The target is a phage tail protein from Weissella, possibly one domain of it.

Target sequence: MTSPLVELLRSLKKTLESETSIPVFFTWQDEQTFEPFIVLGEGNTDDSLSPKAGKAVTNLALQAHLFYPGESRIKVEDERNRVTGVLYKASNRIVNVASEVMKDDSVGREVYHVVITLSALI

Starting nanobody, numbered sequentially along the chain shown: QVQLQESGGGLVQAGGSLRLSCAGSGRTSSIFNMAWFRQAPGKEREFVSSITFIDGVTVYRDSVKGRFTIARDNAANAVYLQMNSLKPEDTAVYYCAAQLLGSSEQYWGQGTQVTVSS

Modelled complex:
């Protein structure tokens, strides 16, 4: 039996890839993977919102990392909006999506790195 | 699932030009992005250029901007790399790479040698 977290991660990967055409990985990628791509990070779980007498409700925080070509701020903002929209709609358990755009030139070219934080109740 | 074949490498004098081609075969309709990487002896393979198929965005390593041009032939699911003003530092094996929809895999060609003599 697959855990609720694993089911959510698989659903997010499938939905992101079908809606955005961007490859999605569950593991951090090295320099041999070229942008665009998404890494779905690990989440923290928190049971503090669960009812004591009922079924547990786990508060989950996940990160998604979008790496995108550094050539156009307009294009990365469009893609940021599309990716966050897809993530928000991928499950009715997603309650919040926030993001921040950073630029990285450490690999001999400019790359946008969008850090996306999701909160979900599972 | 997808095979990539590079061609167009060779020996050229500094200041010269070469055009590399990468042709895909197999399930090429799933290819969404393609790139060129290169590897000089004793060094790690490094990014050179990429093109995103859906919107045509191109990216270049800073050291090749203005000298190299990547372009796509959509009908052939192929890319080429026009390399002008070549320098000895461009000497490497050049590899084509492709990203496919629905896969955690990046596909690689076998490479083509480029040698730039002074």
């Amino acid at each position: 039996m697959t855990s609720p977290l694993v089911e959510l991660l698989r659903s997010l990967k499938k939905t992101l890839e079908s809606e955005t055409s961007i490859p999605v990985f569950f593991t951090w990628q090295d320099e041999q993977t070229f942008e665009p791509f998404i890494v779905l990070g690990e989440g923290n779980t928190d049971d503090s919102l669960s009812p004591k007498a009922g079924k547990a409700v786990t508060n989950l925080a996940l990160q998604a990392h979008l790496f995108y070509p550094g050539e156009s701020r307009i294009k990365v903002e469009d893609e940021r909006n599309r990716v966050t929209g897809v993530l928000y709609k991928a499950s009715n358990r997603i309650v919040n999506v926030a993001s921040e755009v950073m630029k990285d030139d450490s690999v001999g070219r400019e790359v946008y790195h969008v850090v996306i934080t999701l909160s979900a109740l599972i | 699932q997808v095979q990539l074949q590079e061609s167009g490498g060779g020996l050229v004098q500094a200041g010269g030009s070469l055009r590399l081609s990468c042709a895909g075969s197999g399930r090429t309709s799933s290819i969404f992005n393609m790139a060129w990487f290169r590897q000089a002896p004793g060094k790690e393979r490094e990014f050179v250029s990429s093109i995103t198929f859906i919107d045509g965005v191109t990216v270049y390593r800073d050291s090749v901007k203005g000298r190299f041009t990547i372009a796509r032939d959509n009908a052939a699911n192929a890319v080429y790399l026009q390399m002008n003003s070549l320098k000895p530092e461009d000497t490497a094996v050049y590899y084509c790479a492709a990203q496919l929809l629905g896969s955690s895999e990046q596909y690689w060609g076998q490479g083509t040698q480029v040698t730039v003599s002074s």

Every structure and every binding outcome described here is computed by models; none has been measured.

After S104→P in CDR3, the affinity for the target is predicted to be lower. In the starting design, S104 hydrogen-bonds to target K13 and packs against target F25. P104 keeps the F25 contact but loses the bond to K13, probably because proline's side chain has no polar group to offer. Elsewhere, binder N33 picks up a hydrogen bond to the backbone of target E35, which does not make up the difference. The substitution is dropped, and the starting design remains the working design.

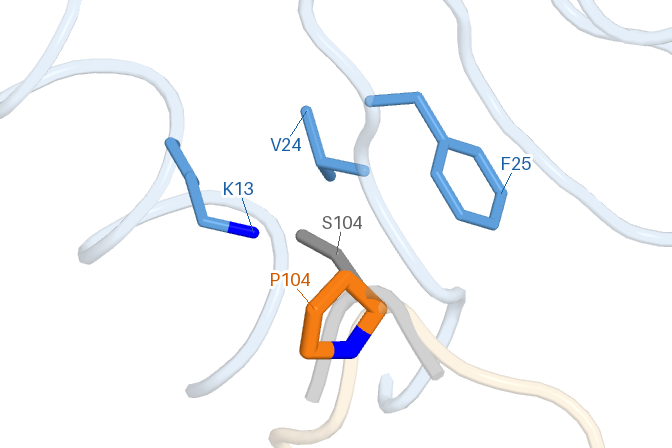
S104→P near target residues K13, V24 and F25, with the old side chain in gray, the new one in orange and the target in blue. Here and below, any dashes link polar atoms that lie close in one sampled model; some don't hold up in repeat predictions, and the text doesn't count them.

Introducing G56→D into CDR2 is predicted to decrease the binder's affinity for the target. Neither the original glycine nor the new aspartate makes a steady contact with the target, so the contacts do not explain the drop. The substitution adds a negative charge and a side chain where there was none, but how that matters here is unclear. The working design keeps G56.

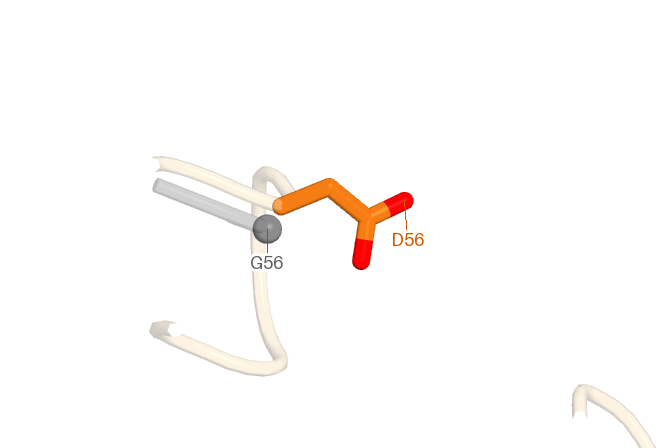
G56→D in CDR2, with no target residue close enough to be drawn.

Computed for L101→K in CDR3: tighter binding to the target. Both the leucine and the lysine pack against target S21, so the listed contact at this position is the same before and after. Lysine's polar, charged end may sit more comfortably than leucine beside a polar serine. Binder F32, in CDR1, also gains packing against target P36 in this mutant. K101 is carried forward into the working design.

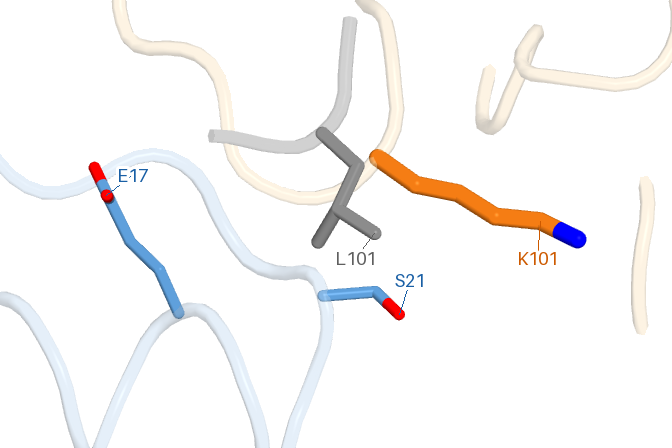
L101→K near target residues E17 and S21.

By the model's reckoning, the A35→H variant is a far weaker binder than the working design. A35 lies in CDR1, where its small side chain packs against the ring of target F34. With histidine the model gives no pose it can trust, so the new contacts cannot be read. The likeliest reason is size: histidine is much bulkier than alanine, and the space beside F34 may not admit it. The working design keeps A35.

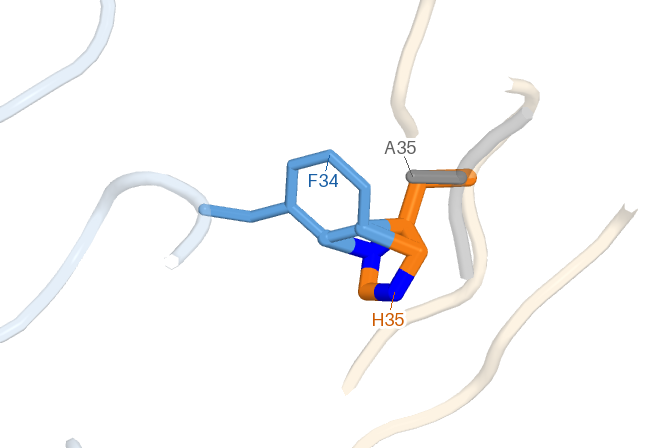
A35→H near target residue F34.

After G102→L in CDR3, the affinity for the target is predicted to be lower. G102 makes only light contact with target E17 and S21, whereas L102 packs firmly against E17 and S18. More contact does not help here, perhaps because a nonpolar side chain is poorly matched to a charged glutamate and a polar serine. Binder S104 gains a hydrogen bond to the backbone of target V24, but the salt bridge from binder D55 to target K75 is lost, as is the bond from binder Q106 to the backbone of target F34. The working design keeps G102.

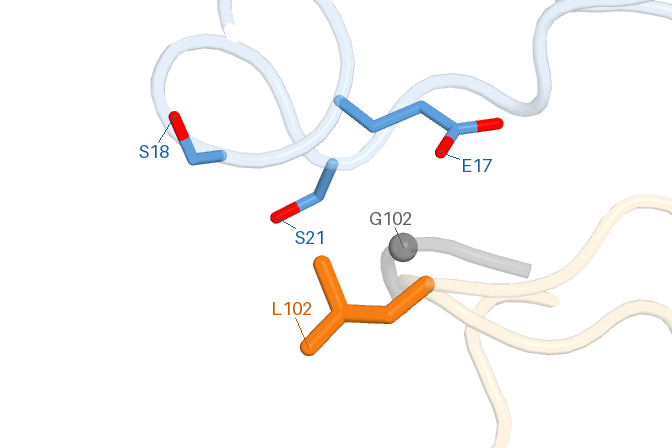
G102→L near target residues E17, S18 and S21.

Introducing T52→L into CDR2 is predicted to increase the binder's affinity for the target. T52 has no steady contact with the target, while L52 packs against target P36. Two nonpolar side chains make a natural pairing, though this mutant alone does not prove that the new contact is the source of the gain. Binder Q99 loses its packing against target P23 at the same time. L52 joins K101 in the working design.

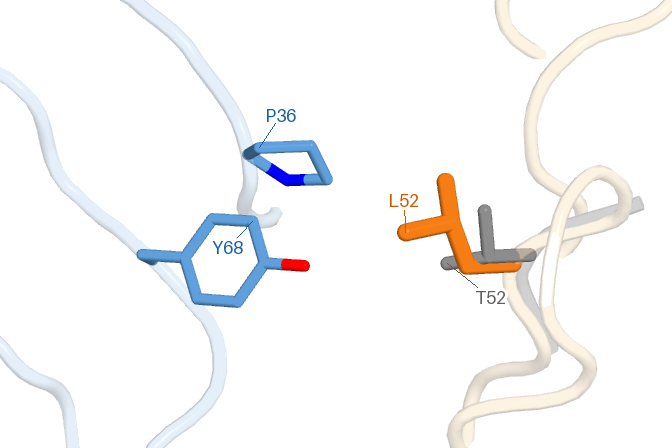
T52→L near target residues P36 and Y68.

Computed for the triple mutant F32→P, A35→L and V59→Y: far weaker binding to the target. The first two positions are in CDR1 and the third is in CDR2. In the working design, F32 packs against target P23 and P36, A35 against F34, and V59 against P69. The mutant has no reliable pose, so none of the replacement contacts can be described. Losing the aromatic ring at 32 and adding bulk at 35 could both contribute, but the three substitutions arrive together and the blame cannot be divided. None is kept.

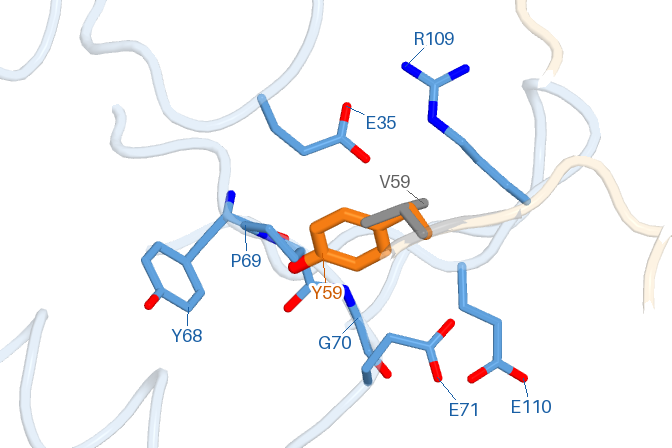
V59→Y, laid onto the earlier design's pose, near target residues E35, Y68, P69, G70, E71, R109 and E110.

By the model's reckoning, the L52→R variant is a far weaker binder than the working design. The arginine gives up leucine's packing on target P36. In exchange it packs against and hydrogen-bonds to target Y68 and forms a salt bridge with target E79, but it also comes close to target R82, another positive charge. That repulsion may be part of the cost. Binder F32 loses its packing on P23 and P36, and N33 loses its bond to the backbone of E35; new packing by V59 on R109 and by Q106 on T33 does not compensate. The working design keeps L52.

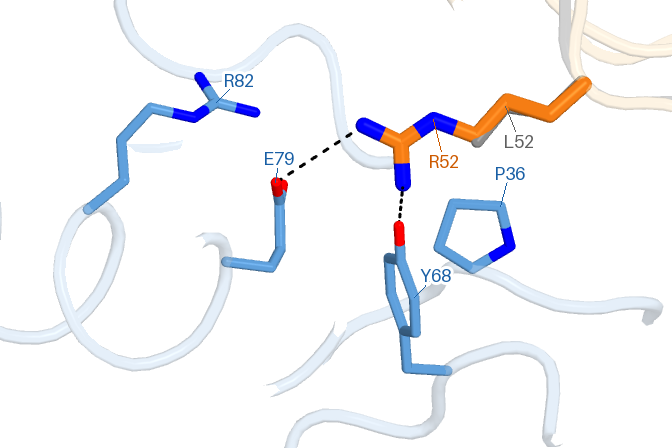
L52→R near target residues P36, Y68, E79 and R82.

After S104→R in CDR3, the affinity for the target is predicted to be lower. S104 packs against target F25 in the working design. R104 keeps that contact and adds V24, but places its positive charge near target K13, a plausible source of repulsion. Binder L52 gains packing on Y68, while three other contacts disappear: S50 on F34, the D55 salt bridge with K75, and D62 packing on G108. The working design keeps S104.

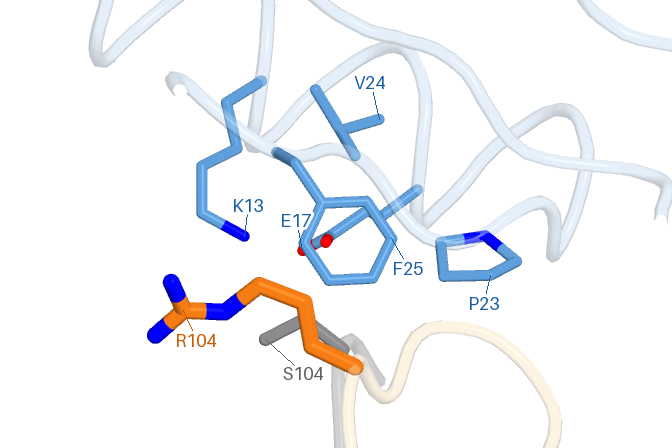
S104→R near target residues K13, E17, P23, V24 and F25.

Introducing G56→D, V57→T and Q99→V together is predicted to increase the binder's affinity for the target. The first two positions are in CDR2 and the third is in CDR3. Position 56 still has no steady target contact. V57 packs against target P69 and K75; T57 keeps the packing on P69 and hydrogen-bonds to K75, as its hydroxyl allows. Q99 packs on target F34 and bonds to its backbone; V99 gives up that bond and packs against both P23 and F34. The gain belongs to the set, since no mutant separates V57→T from Q99→V, and G56→D alone was predicted to weaken the starting design. All three enter the working design.

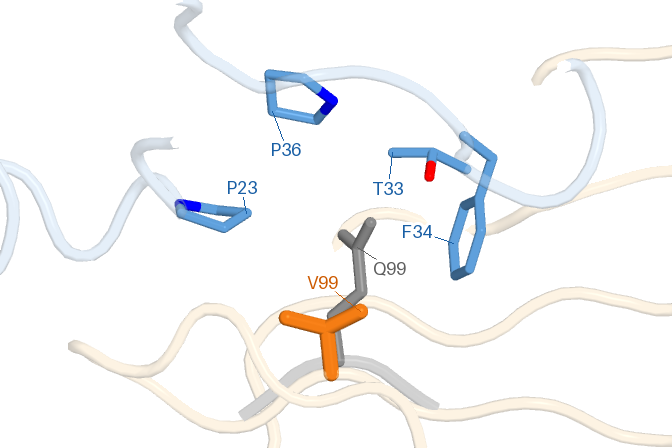
Q99→V near target residues P23, T33, F34 and P36.

Computed for F32→R in CDR1: far weaker binding to the target. F32 packs against target S21, I22, P23 and P36. R32 retains S21 and I22, and hydrogen-bonds to the backbone of S21, but loses both prolines and sits near the like charge of target R82. Trading an aromatic ring for a charged chain probably suits this nonpolar patch badly. New contacts from binder D55 to K75, K65 to E110 and Q106 to the backbone of F34 do not rescue it, and the backbone bond between G102 and S21 is lost. The working design keeps F32.

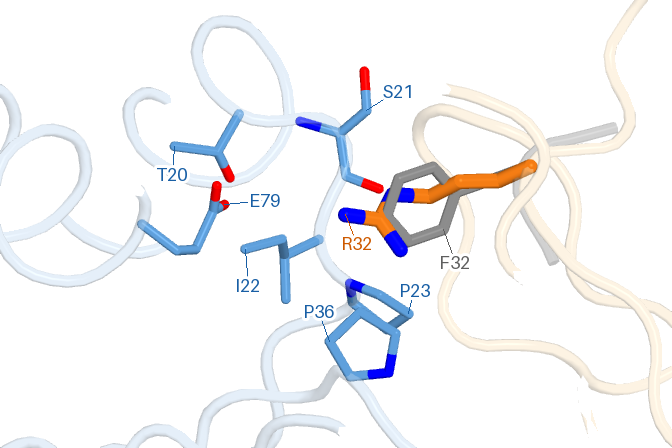
F32→R near target residues T20, S21, I22, P23, P36 and E79.

By the model's reckoning, the L52→N variant is about as good a binder as the working design. Asparagine only grazes target P36, where leucine packs against it, and the backbone bond between binder G102 and target S21 also goes. The prediction hardly moves, which suggests that the P36 contact at this position is not essential. With no advantage shown, L52 stays.

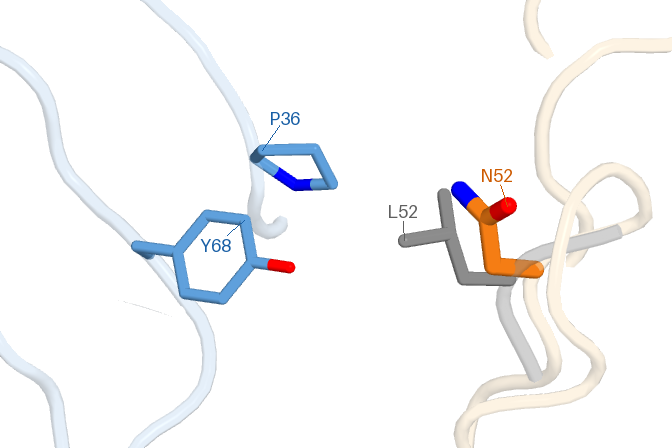
L52→N near target residues P36 and Y68.

After T57→Y in CDR2, the affinity for the target is predicted to be about the same. T57 packs on target P69 and hydrogen-bonds to K75. Y57 reaches further, packing against Y68, P69, E71 and K75 and bonding to the backbone of P69, E71 and S72. Binder K65 also gains a salt bridge with E71, while G102 loses its backbone bond to S21. The contacts do not explain why so much added surface brings no clear gain. T57 stays.

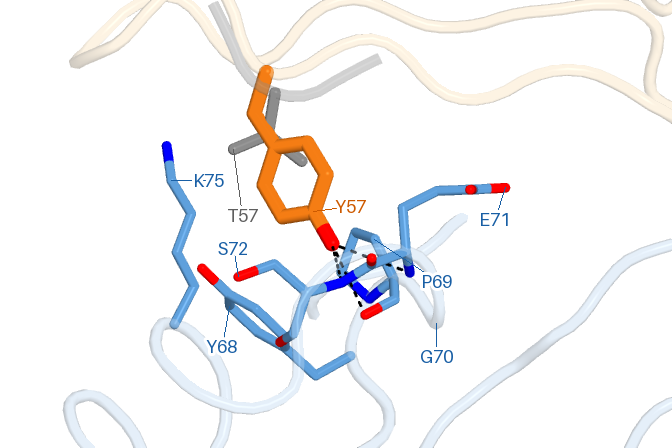
T57→Y near target residues Y68, P69, G70, E71, S72 and K75.

Introducing I54→V into CDR2 is predicted to leave the binder's affinity for the target about unchanged. Neither side chain makes a steady contact with the target. Both are nonpolar and differ little in size, so a small effect is unsurprising. The working design keeps I54.

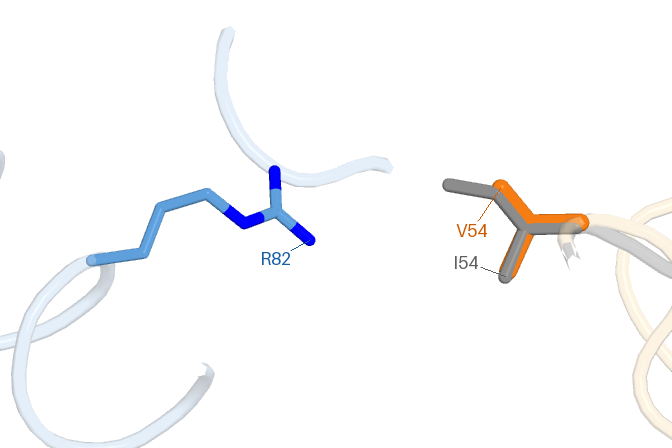
I54→V near target residue R82.

Computed for S50→R in CDR2: far weaker binding to the target. S50 is a small residue packed against target F34. The arginine mutant has no dependable pose, so its contacts cannot be read. Its long, charged side chain is probably too large for the space serine occupies. The working design keeps S50.

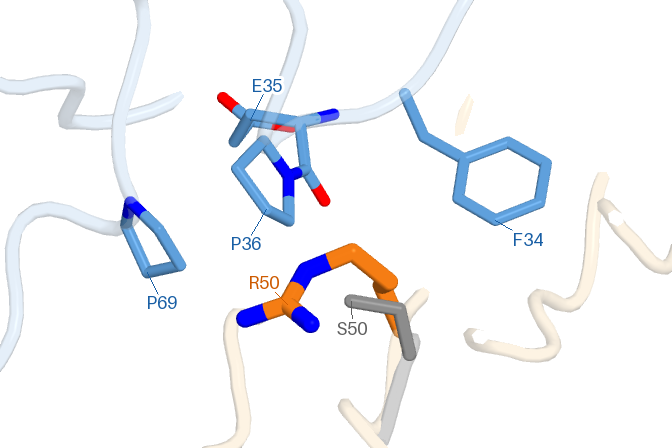
S50→R near target residues F34, E35, P36 and P69.

By the model's reckoning, the S103→L variant is about as good a binder as the working design. S103, in CDR3, lightly touches target E17 and P23; L103 lightly touches P23 alone. Binder Q106 gains a hydrogen bond to the backbone of F34, without a clear benefit. Such a marginal position has little to lose or gain. S103 stays.

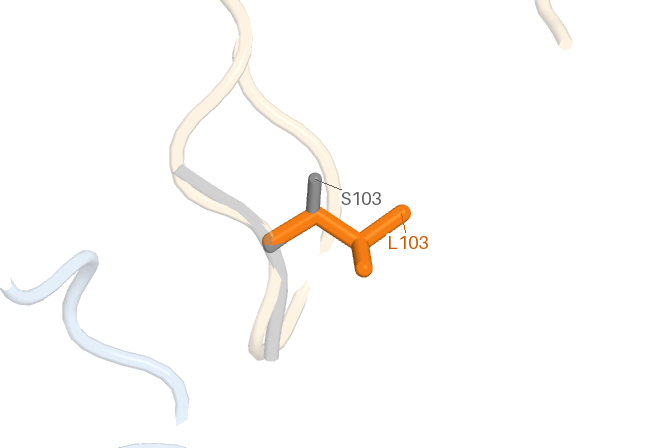
S103→L in CDR3, with no target residue close enough to be drawn.

After L100→S in CDR3, the affinity for the target is predicted to be about the same. Leucine and serine alike make only slight contact with target S21, so the change in polarity has little to act on. L100 stays.

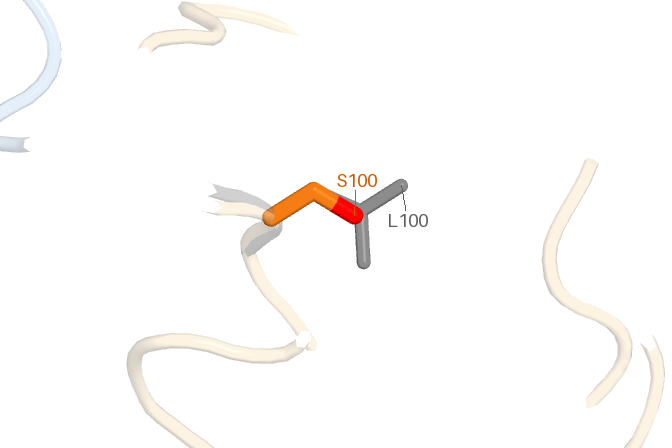
L100→S in CDR3, with no target residue close enough to be drawn.

The best design overall is therefore the one carrying L101→K, T52→L, G56→D, V57→T and Q99→V. It is predicted to bind far more strongly than the starting nanobody, and the model is confident of its interface.

Final nanobody: QVQLQESGGGLVQAGGSLRLSCAGSGRTSSIFNMAWFRQAPGKEREFVSSILFIDDTTVYRDSVKGRFTIARDNAANAVYLQMNSLKPEDTAVYYCAAVLKGSSEQYWGQGTQVTVSS

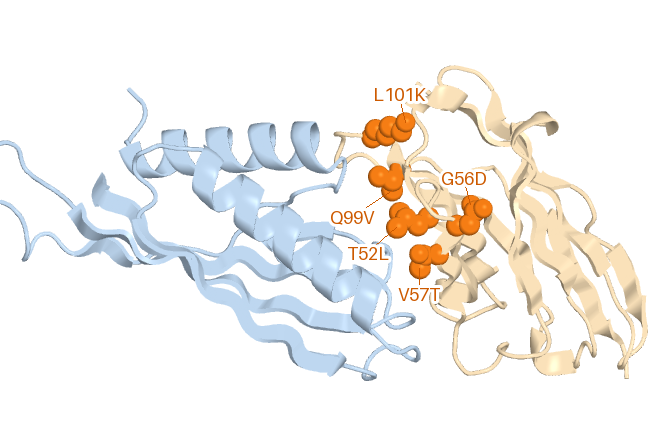
The whole final complex, with the target in pale blue, the binder in pale orange and the side chains that differ from the start shown as orange spheres.

What the predictions favor is a binder that closes around target F34 and its neighboring loops. Small side chains belong at 35 and 50, beside F34: histidine at 35 and arginine at 50 are each predicted to be very costly. F37, F47 and V99 supply further packing on F34, although valine at 99 was tested only as part of a set. Position 32 wants an aromatic ring against S21, I22, P23 and P36, and arginine is a poor substitute.

Polar contacts frame this nonpolar core. R45 bonds to Q32 through both its backbone and its side chain, the side chains of N33 and Q106 reach the backbones of E35 and Q32, and the backbone of D62 pairs with that of G108. These four were never varied, so their importance is inferred from the model alone.

Around the edge, lysine is favored over leucine at 101, beside S21. Position 102 is better as glycine than leucine, and 104 better as serine than proline or arginine. Position 52 accepts leucine or asparagine but not arginine, and 57 accepts threonine or tyrosine. V59 packs on P69, but its replacement was tried only alongside two others. Positions 54, 100 and 103 tolerated the single changes tried. Aspartate at 56 remains unsettled: unfavorable alone in the starting design, yet part of a favorable set later.

The main things to avoid are bulk beside F34 and new positive charge near K13 or R82. Nor is added contact a goal in itself: leucine at 102 and arginine at 52 both gain contacts and are still predicted to bind less well.